Q: The target is an outer membrane protein beta-barrel domain-containing protein.

Target sequence: MKTKALLIVALSTTVFALGAKAQDKTTFGVRAGVNFTNLNGKIGGTDIDTKIKTGFNVGVNAEIPIAPDFYVQPGVLFTTKGAKEKQGDAKINVSYVEVPINLLYKPTLGNGKLLLGFGPYIGFGIGGKIKGGGADVDIKFKNDLSTQEALDQSNGKVFYQKGLDFGGNLLAGYELSSKISVQLNAQLGMSNLYPKVGGNKPDNTKMKNTGFGVSVGYRF

Starting minibinder: GELMRKMNMFQMKIQEFGMLLMAEAKEKNPIYDKIKANEKEGTKKAKKEIKKLEKQQAAIKEKYKPYFLAVVIEIMILYLQIMIIIANQ

Computed backbone of the complex, before any changes:
């Protein structure tokens, strides 16, 4: 039932979209901003006790018109995430290449355009470090740890997390007639970043990205 | 469960958005074809007809705007509900 219904929706949407003739052009833009990120969840039943870390993002996007005032907005960005230790100086910093896909409502408002959007993101970790807690600790991406890898993590030699980060976006902003825009954004991670150990999910353990930010963009 | 029910409702609203796209396209596509034919003709009479046809297109666009917005608001509400359920798992 569910697989058949999903296929029917996909086919219906695709066929109907192909039936509509394009009236507006796809445009492209760039965006750069500052992120304020954290990590939420539990490790072994104990709440993750972290505070907001400042980071940044930079990227490009397209605005593909699909209906009056509505666009699909795929993008590619480099973004940093992670958190600060609450009791101590350590910072977790993880860099991602991220692909958001937003539905964008962009009506004329005054001399410019309002920006309201939401949609999923998928991010691929490309590197990371824990700094400020003594010697630097590399972050490596693995989905499942061996006993030795788990021991190496517990000894502070290396930190492991999953490389895939997916979740949802919200955005709100305004685009001036000059094509310069300002945007607020928020993300809620849905993927558990904490690896399995020996093929088993650790009990009462989940670690997820959250964040918000401010960015400036230009639309060509 | 609750997640599955919300996902089914989300799928239904995506279908509704698709049906609106089709309904708008059914009205707009013939007018677009007529505009292109008159552009190719290029006569003074054809240019006057293009203006009339463009006014018809604008009216169709305005007709459908509130329906698209209403459906997308419902999609967004379901999106947020689903995100919250998954985030709490």
């Amino acid at each position: 039932m569910k697989t058949k219904a999903l296929l029917i929706v996909a086919l219906s949407t695709t066929v109907f979209a192909l039936g509509a003739k394009a009236q507006d052009k796809t445009t492209f833009g760039v965006r750069a901003g500052v992120n304020f990120t954290n990590l939420n969840g539990k490790i072994g039943g104990t709440d993750i006790d972290t505070k907001i870390k400042t980071g940044f993002n930079v990227g490009v996007n397209a605005e593909i018109p699909i209906a009056p005032d509505f666009y699909v907005q795929p993008g590619v960005l480099f973004t940093t995430k992670g958190a600060k230790e609450k009791q101590g100086d350590a910072k977790i910093n993880v860099s991602y290449v991220e692909v958001p896909i937003n539905l964008l409502y962009k009506p004329t408002l005054g001399n410019g355009k309002l920006l309201l959007g939401f949609g999923p993101y998928i991010g691929f970790g490309i590197g990371g470090k824990i700094k400020g807690g003594g010697a630097d600790v590399d972050i490596k991406f693995k989905n499942d740890l061996s006993t030795q890898e788990a021991l190496d993590q517990s000894n502070g030699k290396v930190f492991y997390q999953k490389g895939l980060d997916f979740g949802g976006n919200l955005l709100a902003g305004y685009e001036l007639s000059s094509k310069i825009s300002v945007q607020l954004n928020a993300q809620l991670g849905m993927s558990n970043l904490y690896p399995k150990v020996g093929g088993n999910k650790p009990d009462n353990t989940k670690m997820k990205n959250t964040g918000f930010g401010v960015s400036v963009g230009y639309r060509f | 469960g609750e997640l599955m029910r919300k996902m089914n409702m989300f799928q239904m609203k995506i279908q509704e958005f698709g049906m609106l796209l089709m309904a708008e396209a059914k009205e707009k596509n013939p007018i677009y074809d007529k505009i292109k034919a008159n552009e190719k003709e290029g006569t003074k009479k054809a240019k006057k007809e293009i203006k009339k046809l463009e006014k018809q297109q604008a009216a169709i666009k305005e007709k459908y705007k509130p329906y698209f917005l209403a459906v997308v608001i419902e999609i967004m509400i379901l999106y947020l509900q689903i995100m919250i359920i998954i985030a709490n798992q």

A: All structures and binding outcomes here are computed predictions, not measurements.

Q: What does the binder substitution K65H do in the first round?

A: It reduces predicted binding. Lys65 rests against target Pro68 and forms a salt bridge with Asp69. Histidine instead hydrogen-bonds to Asp69 and touches Tyr105, which probably does not repay the lost charge pairing. The start remains the current lead.

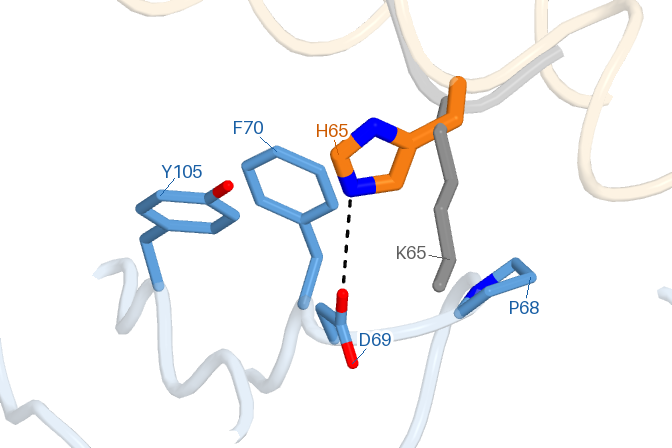
K65H near target Pro68, Asp69 and Tyr105, with the old side chain gray, the new one orange and target residues blue. The close-ups each come from a single predicted structure, whose polar contacts are dashed; only those that persist from model to model count as bonds in the text.

Q: What about L69V+A87G?

A: Predicted binding is reduced. Valine keeps leucine's contact with target Tyr105, but Gly87 only grazes target Leu188, and the backbone hydrogen bonds from binder positions 86 and 87 to target Lys208 disappear. Glycine may loosen the helix end.

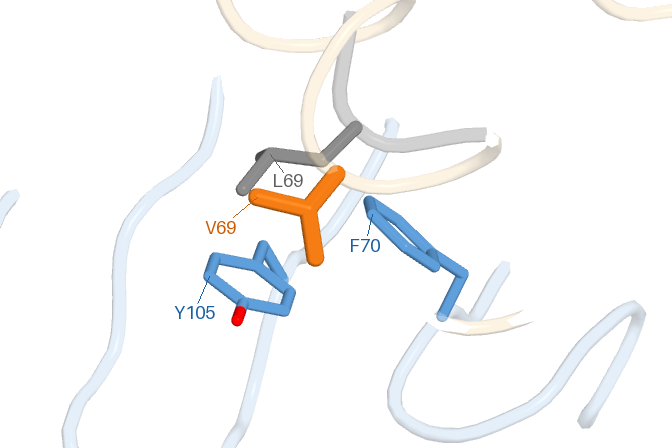
L69V beside target Phe70 and Tyr105.

Q: And M22V+D33Y?

A: This pair reduces predicted binding. Val22 gains contact with target Thr13 and Phe16, but target Lys21 loses its salt bridge to Asp33 and its contact with binder Asn29. Those losses may outweigh the gain.

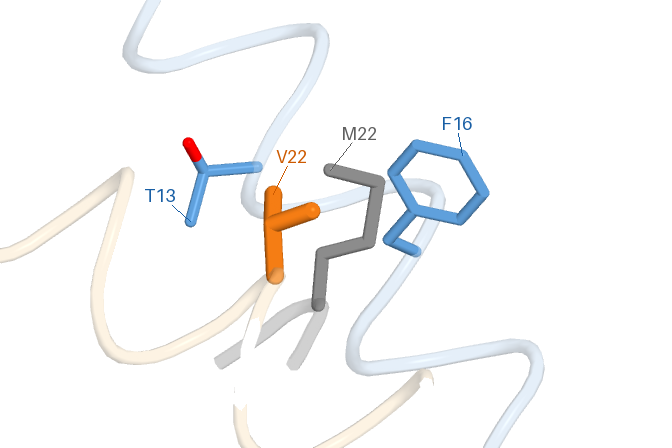
M22V beside target Thr13 and Phe16.

Q: How does L69V+Y79G fare?

A: Predicted binding is greatly reduced. Tyr79 lies against target Phe118 and Gly119 and hydrogen-bonds to the backbone of Gly119 and Asn169. The variant cannot be placed reliably, so losing that ring is only a likely cause.

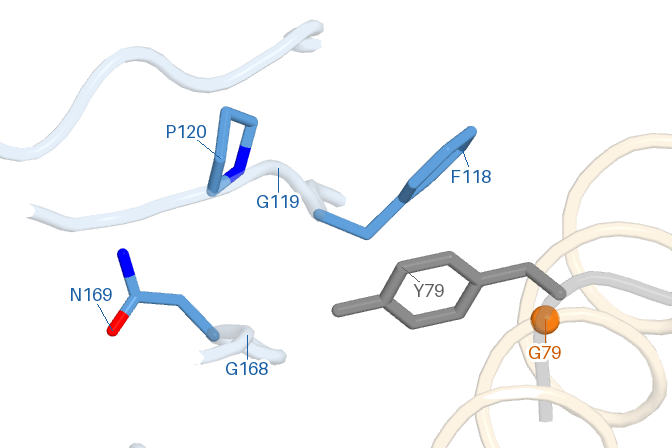
Y79G near target Phe118, Gly119 and Asn169.

Q: What happens with L21R+Y79L?

A: Predicted binding is reduced. The binder shifts, with Arg21 reaching target Phe16, Gln23 and Pro65. Leu79 meets target Ile122 but lacks tyrosine's hydrogen bonds, and binder Lys65 loses its salt bridge. Either substitution could be responsible.

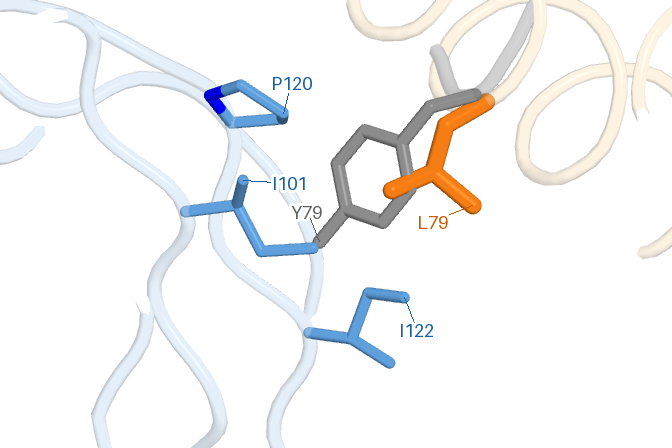
Y79L near target Ile101, Pro120 and Ile122, with the old binder laid onto the new pose.

Q: And L69M+Y79L?

A: Again, predicted binding is reduced. In a shifted pose, Met69 still touches target Tyr105 and Leu79 still touches target Phe118, but tyrosine's hydrogen bonds are gone. Hydrophobic contact alone seems insufficient at position 79.

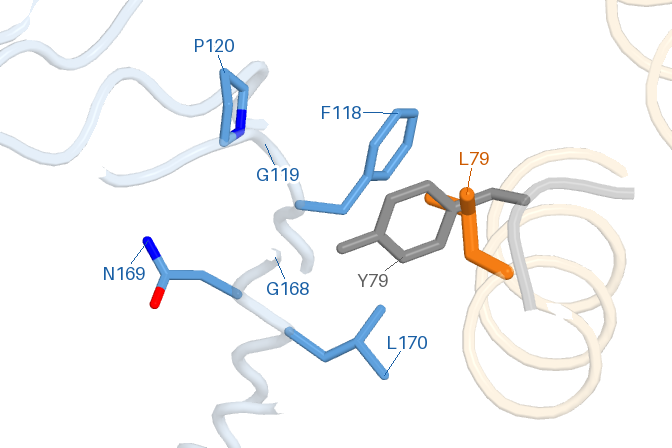
Y79L near target Phe118, Gly119 and Asn169.

Q: What does L21I+Y79I give?

A: It greatly reduces predicted binding, leaving no trustworthy pose to inspect. Leu21 only brushes the target in the current lead, so suspicion falls on removing Tyr79, though no round changes it alone.

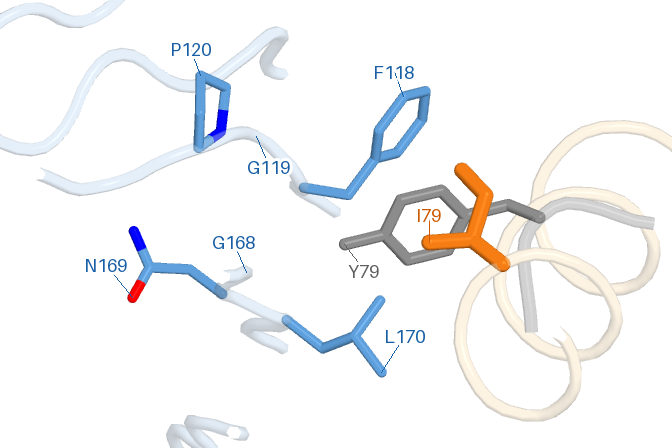
Y79I near target Phe118, Gly119 and Asn169.

Q: How about K61W+I75F?

A: Predicted binding is sharply reduced. Lys61 normally touches target Pro68, and Ile75 touches target Phe118. Bulky rings might crowd these sites, but the modelled complex is too uncertain to tell.

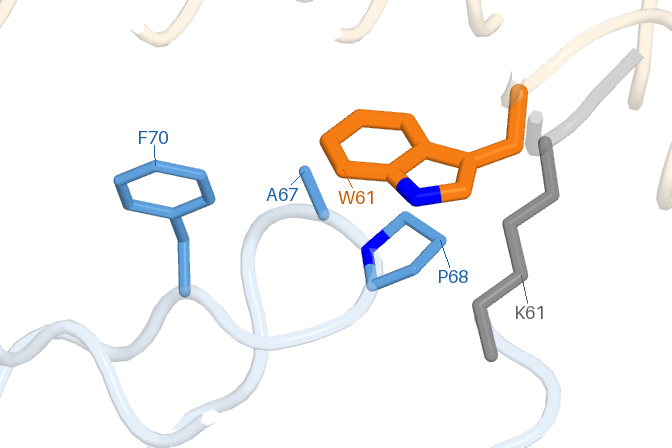
K61W near target Ala67, Pro68 and Phe70.

Q: What does V72A do?

A: It improves predicted binding and becomes the current lead. Valine touches target Phe70, Leu103 and Phe118. Alanine keeps only Phe70, which binder Phe17 now reaches too. The smaller side chain may let its neighbours settle against this hydrophobic surface.

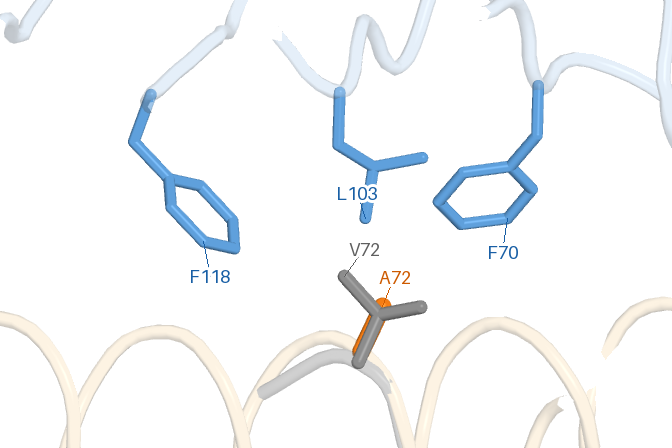
V72A beside target Phe70, Leu103 and Phe118.

Q: What follows from adding L69V+A87I?

A: Predicted binding is greatly reduced. Val69 touches target Phe70 as well as Tyr105, and Ile87 retains target Leu188. Binder Leu21 loses target Ala67, and binder Gln89 loses its backbone hydrogen bond to target Lys206. These modest changes hardly explain so large a drop.

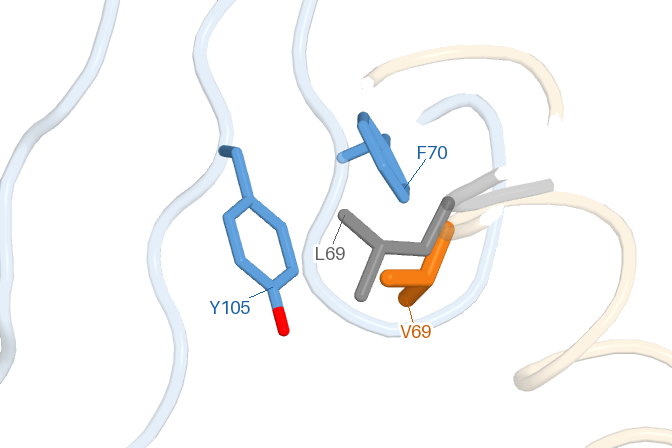
L69V beside target Phe70 and Tyr105.

Q: And I86K+A87H?

A: Predicted binding is improved, and both substitutions carry forward. The pose shifts, though Lys86 keeps isoleucine's contacts with target Met190 and Lys208. His87 retains target Leu188 and adds hydrogen bonds to Asn40, the Gly189 backbone and, through its own backbone, Lys208. This polar network plausibly helps, but histidine's share is not isolated.

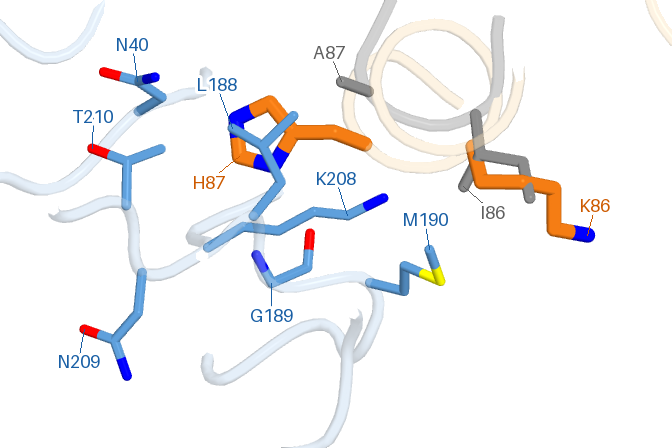
I86K+A87H near target Asn40, Gly189, Met190 and Lys208.

Q: What about Q15M+L80W?

A: Predicted binding is essentially unchanged, so neither is kept. As the binder shifts, Trp80 extends beyond target Leu170 to Ala186, Gln187 and Leu188. Met15 loses glutamine's contact with target Val9, and binder Tyr79 and Met83 lose some packing, perhaps cancelling the gain.

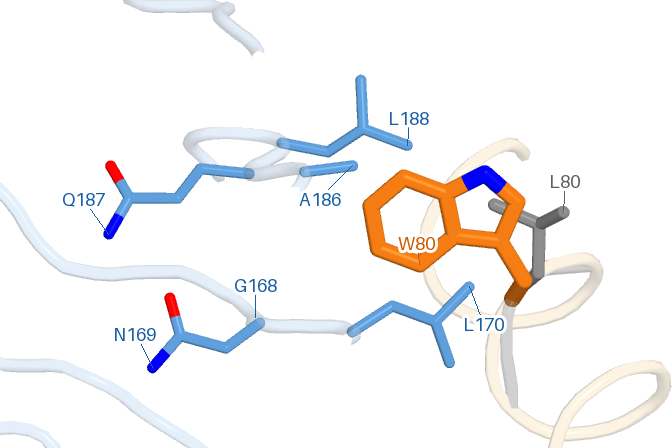
L80W near target Leu170, Ala186, Gln187 and Leu188.

Q: How does Q15I+Q57S compare?

A: It leaves predicted binding about unchanged, and the current lead stands. Binder position 15 trades target Val9 for Leu6, while position 57 gives up a faint contact with target Gln23. Neither contact appears decisive.

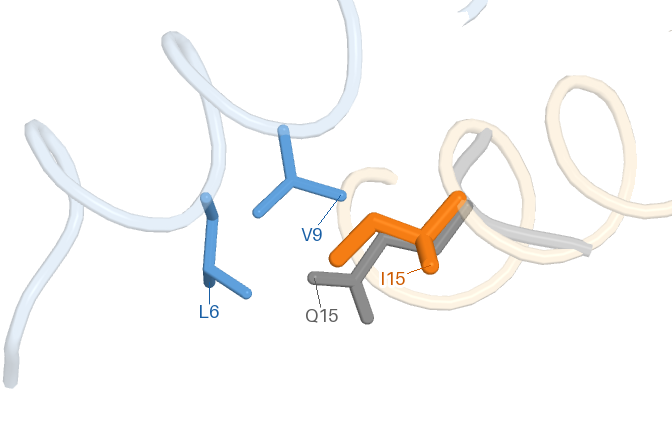
Q15I near target Leu6 and Val9.

Q: And K86L+H87S?

A: Predicted binding is reduced. Leu86 touches target Met1 and Met190, and Ser87 touches target Leu188, but the hydrogen bonds to Asn40, Gly189 and Lys208 vanish. Serine is polar, yet probably too short to span this site.

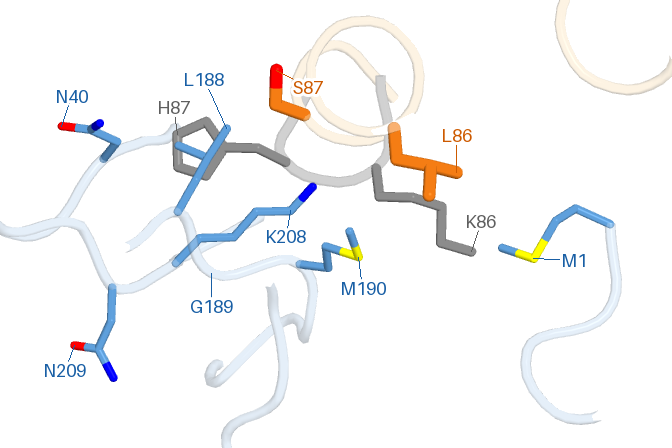
K86L+H87S near target Asn40, Leu188, Met190 and Lys208.

Q: What comes of G18T+H87Q?

A: Predicted binding is roughly unchanged, and the pair is set aside. Gln87 reproduces histidine's hydrogen bonds and also reaches the backbone of target Asn209, suggesting that reach and polarity matter more than a ring. Thr18 meets target Val15, while binder Met83 loses some packing.

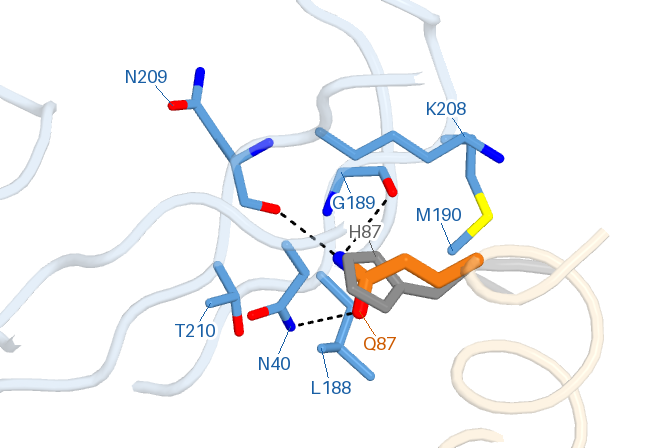
H87Q near target Asn40, Gly189, Lys208 and Asn209.

Q: What about I14M+K28M?

A: This improves predicted binding, and both join the current lead. Met28 sits against target Pro68, which lysine only skims, and binder Lys61 gains contact with target Asp69. Met14 swaps glancing contacts with target Val9 and Thr13 for an equally faint touch on Phe118. A nonpolar partner for proline may be the benefit, though the pair cannot be separated.

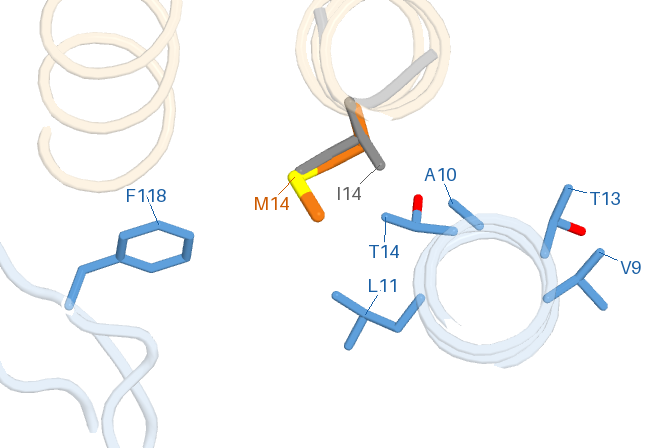
I14M near target Val9, Thr13 and Phe118.

Q: And M83Y+H87W?

A: Predicted binding is reduced, so neither stays. Tyr83 keeps methionine's contacts and adds target Gly167. Trp87 touches target Asn40 and Lys208 and bonds through its backbone to Lys206, but histidine's hydrogen bonds are lost. Extra packing apparently cannot replace them.

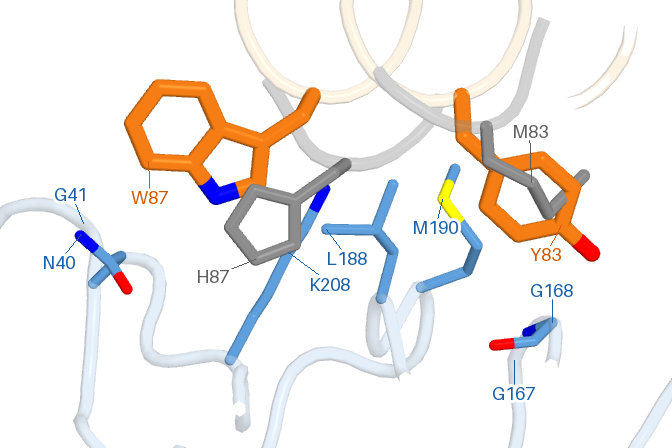
M83Y+H87W near target Asn40, Gly167, Leu188 and Lys208.

Q: Which design is best overall?

A: The one carrying I14M+K28M+V72A+I86K+A87H. Its predicted binding is greatly improved over the start, and its interface is modelled with confidence.

Its sequence: GELMRKMNMFQMKMQEFGMLLMAEAKEMNPIYDKIKANEKEGTKKAKKEIKKLEKQQAAIKEKYKPYFLAVAIEIMILYLQIMIIKHNQ

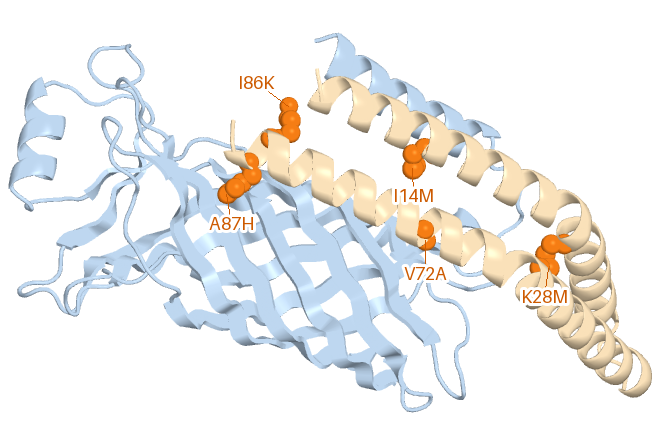
The whole complex, with the target pale blue, the binder pale orange and side chains differing from the start as orange spheres.

Q: What does this target want from a binder?

A: The predictions favor a hydrophobic helix face along the target's strands, with well-placed hydrogen bonds. Binder Phe68 and Leu69 cover target Tyr105, while binder Ile75, Met76, Leu80 and Met83 cover the patch around target Phe118, Leu170 and Leu188. On that face, they favor small alanine over valine at 72, and tyrosine at 79, whose hydroxyl can reach the target backbone.

At binder position 87, they favor histidine or glutamine, polar and long enough to reach target Asn40 and Gly189. The best design also sets Met28 against target Pro68, pairs Asp33 with target Lys21, and keeps lysine at 65.

They disfavor histidine at 65 and, on evidence from paired substitutions only, removing Tyr79 or Asp33, valine at 69, large rings at 61 and 75, and glycine, serine, isoleucine or tryptophan at 87.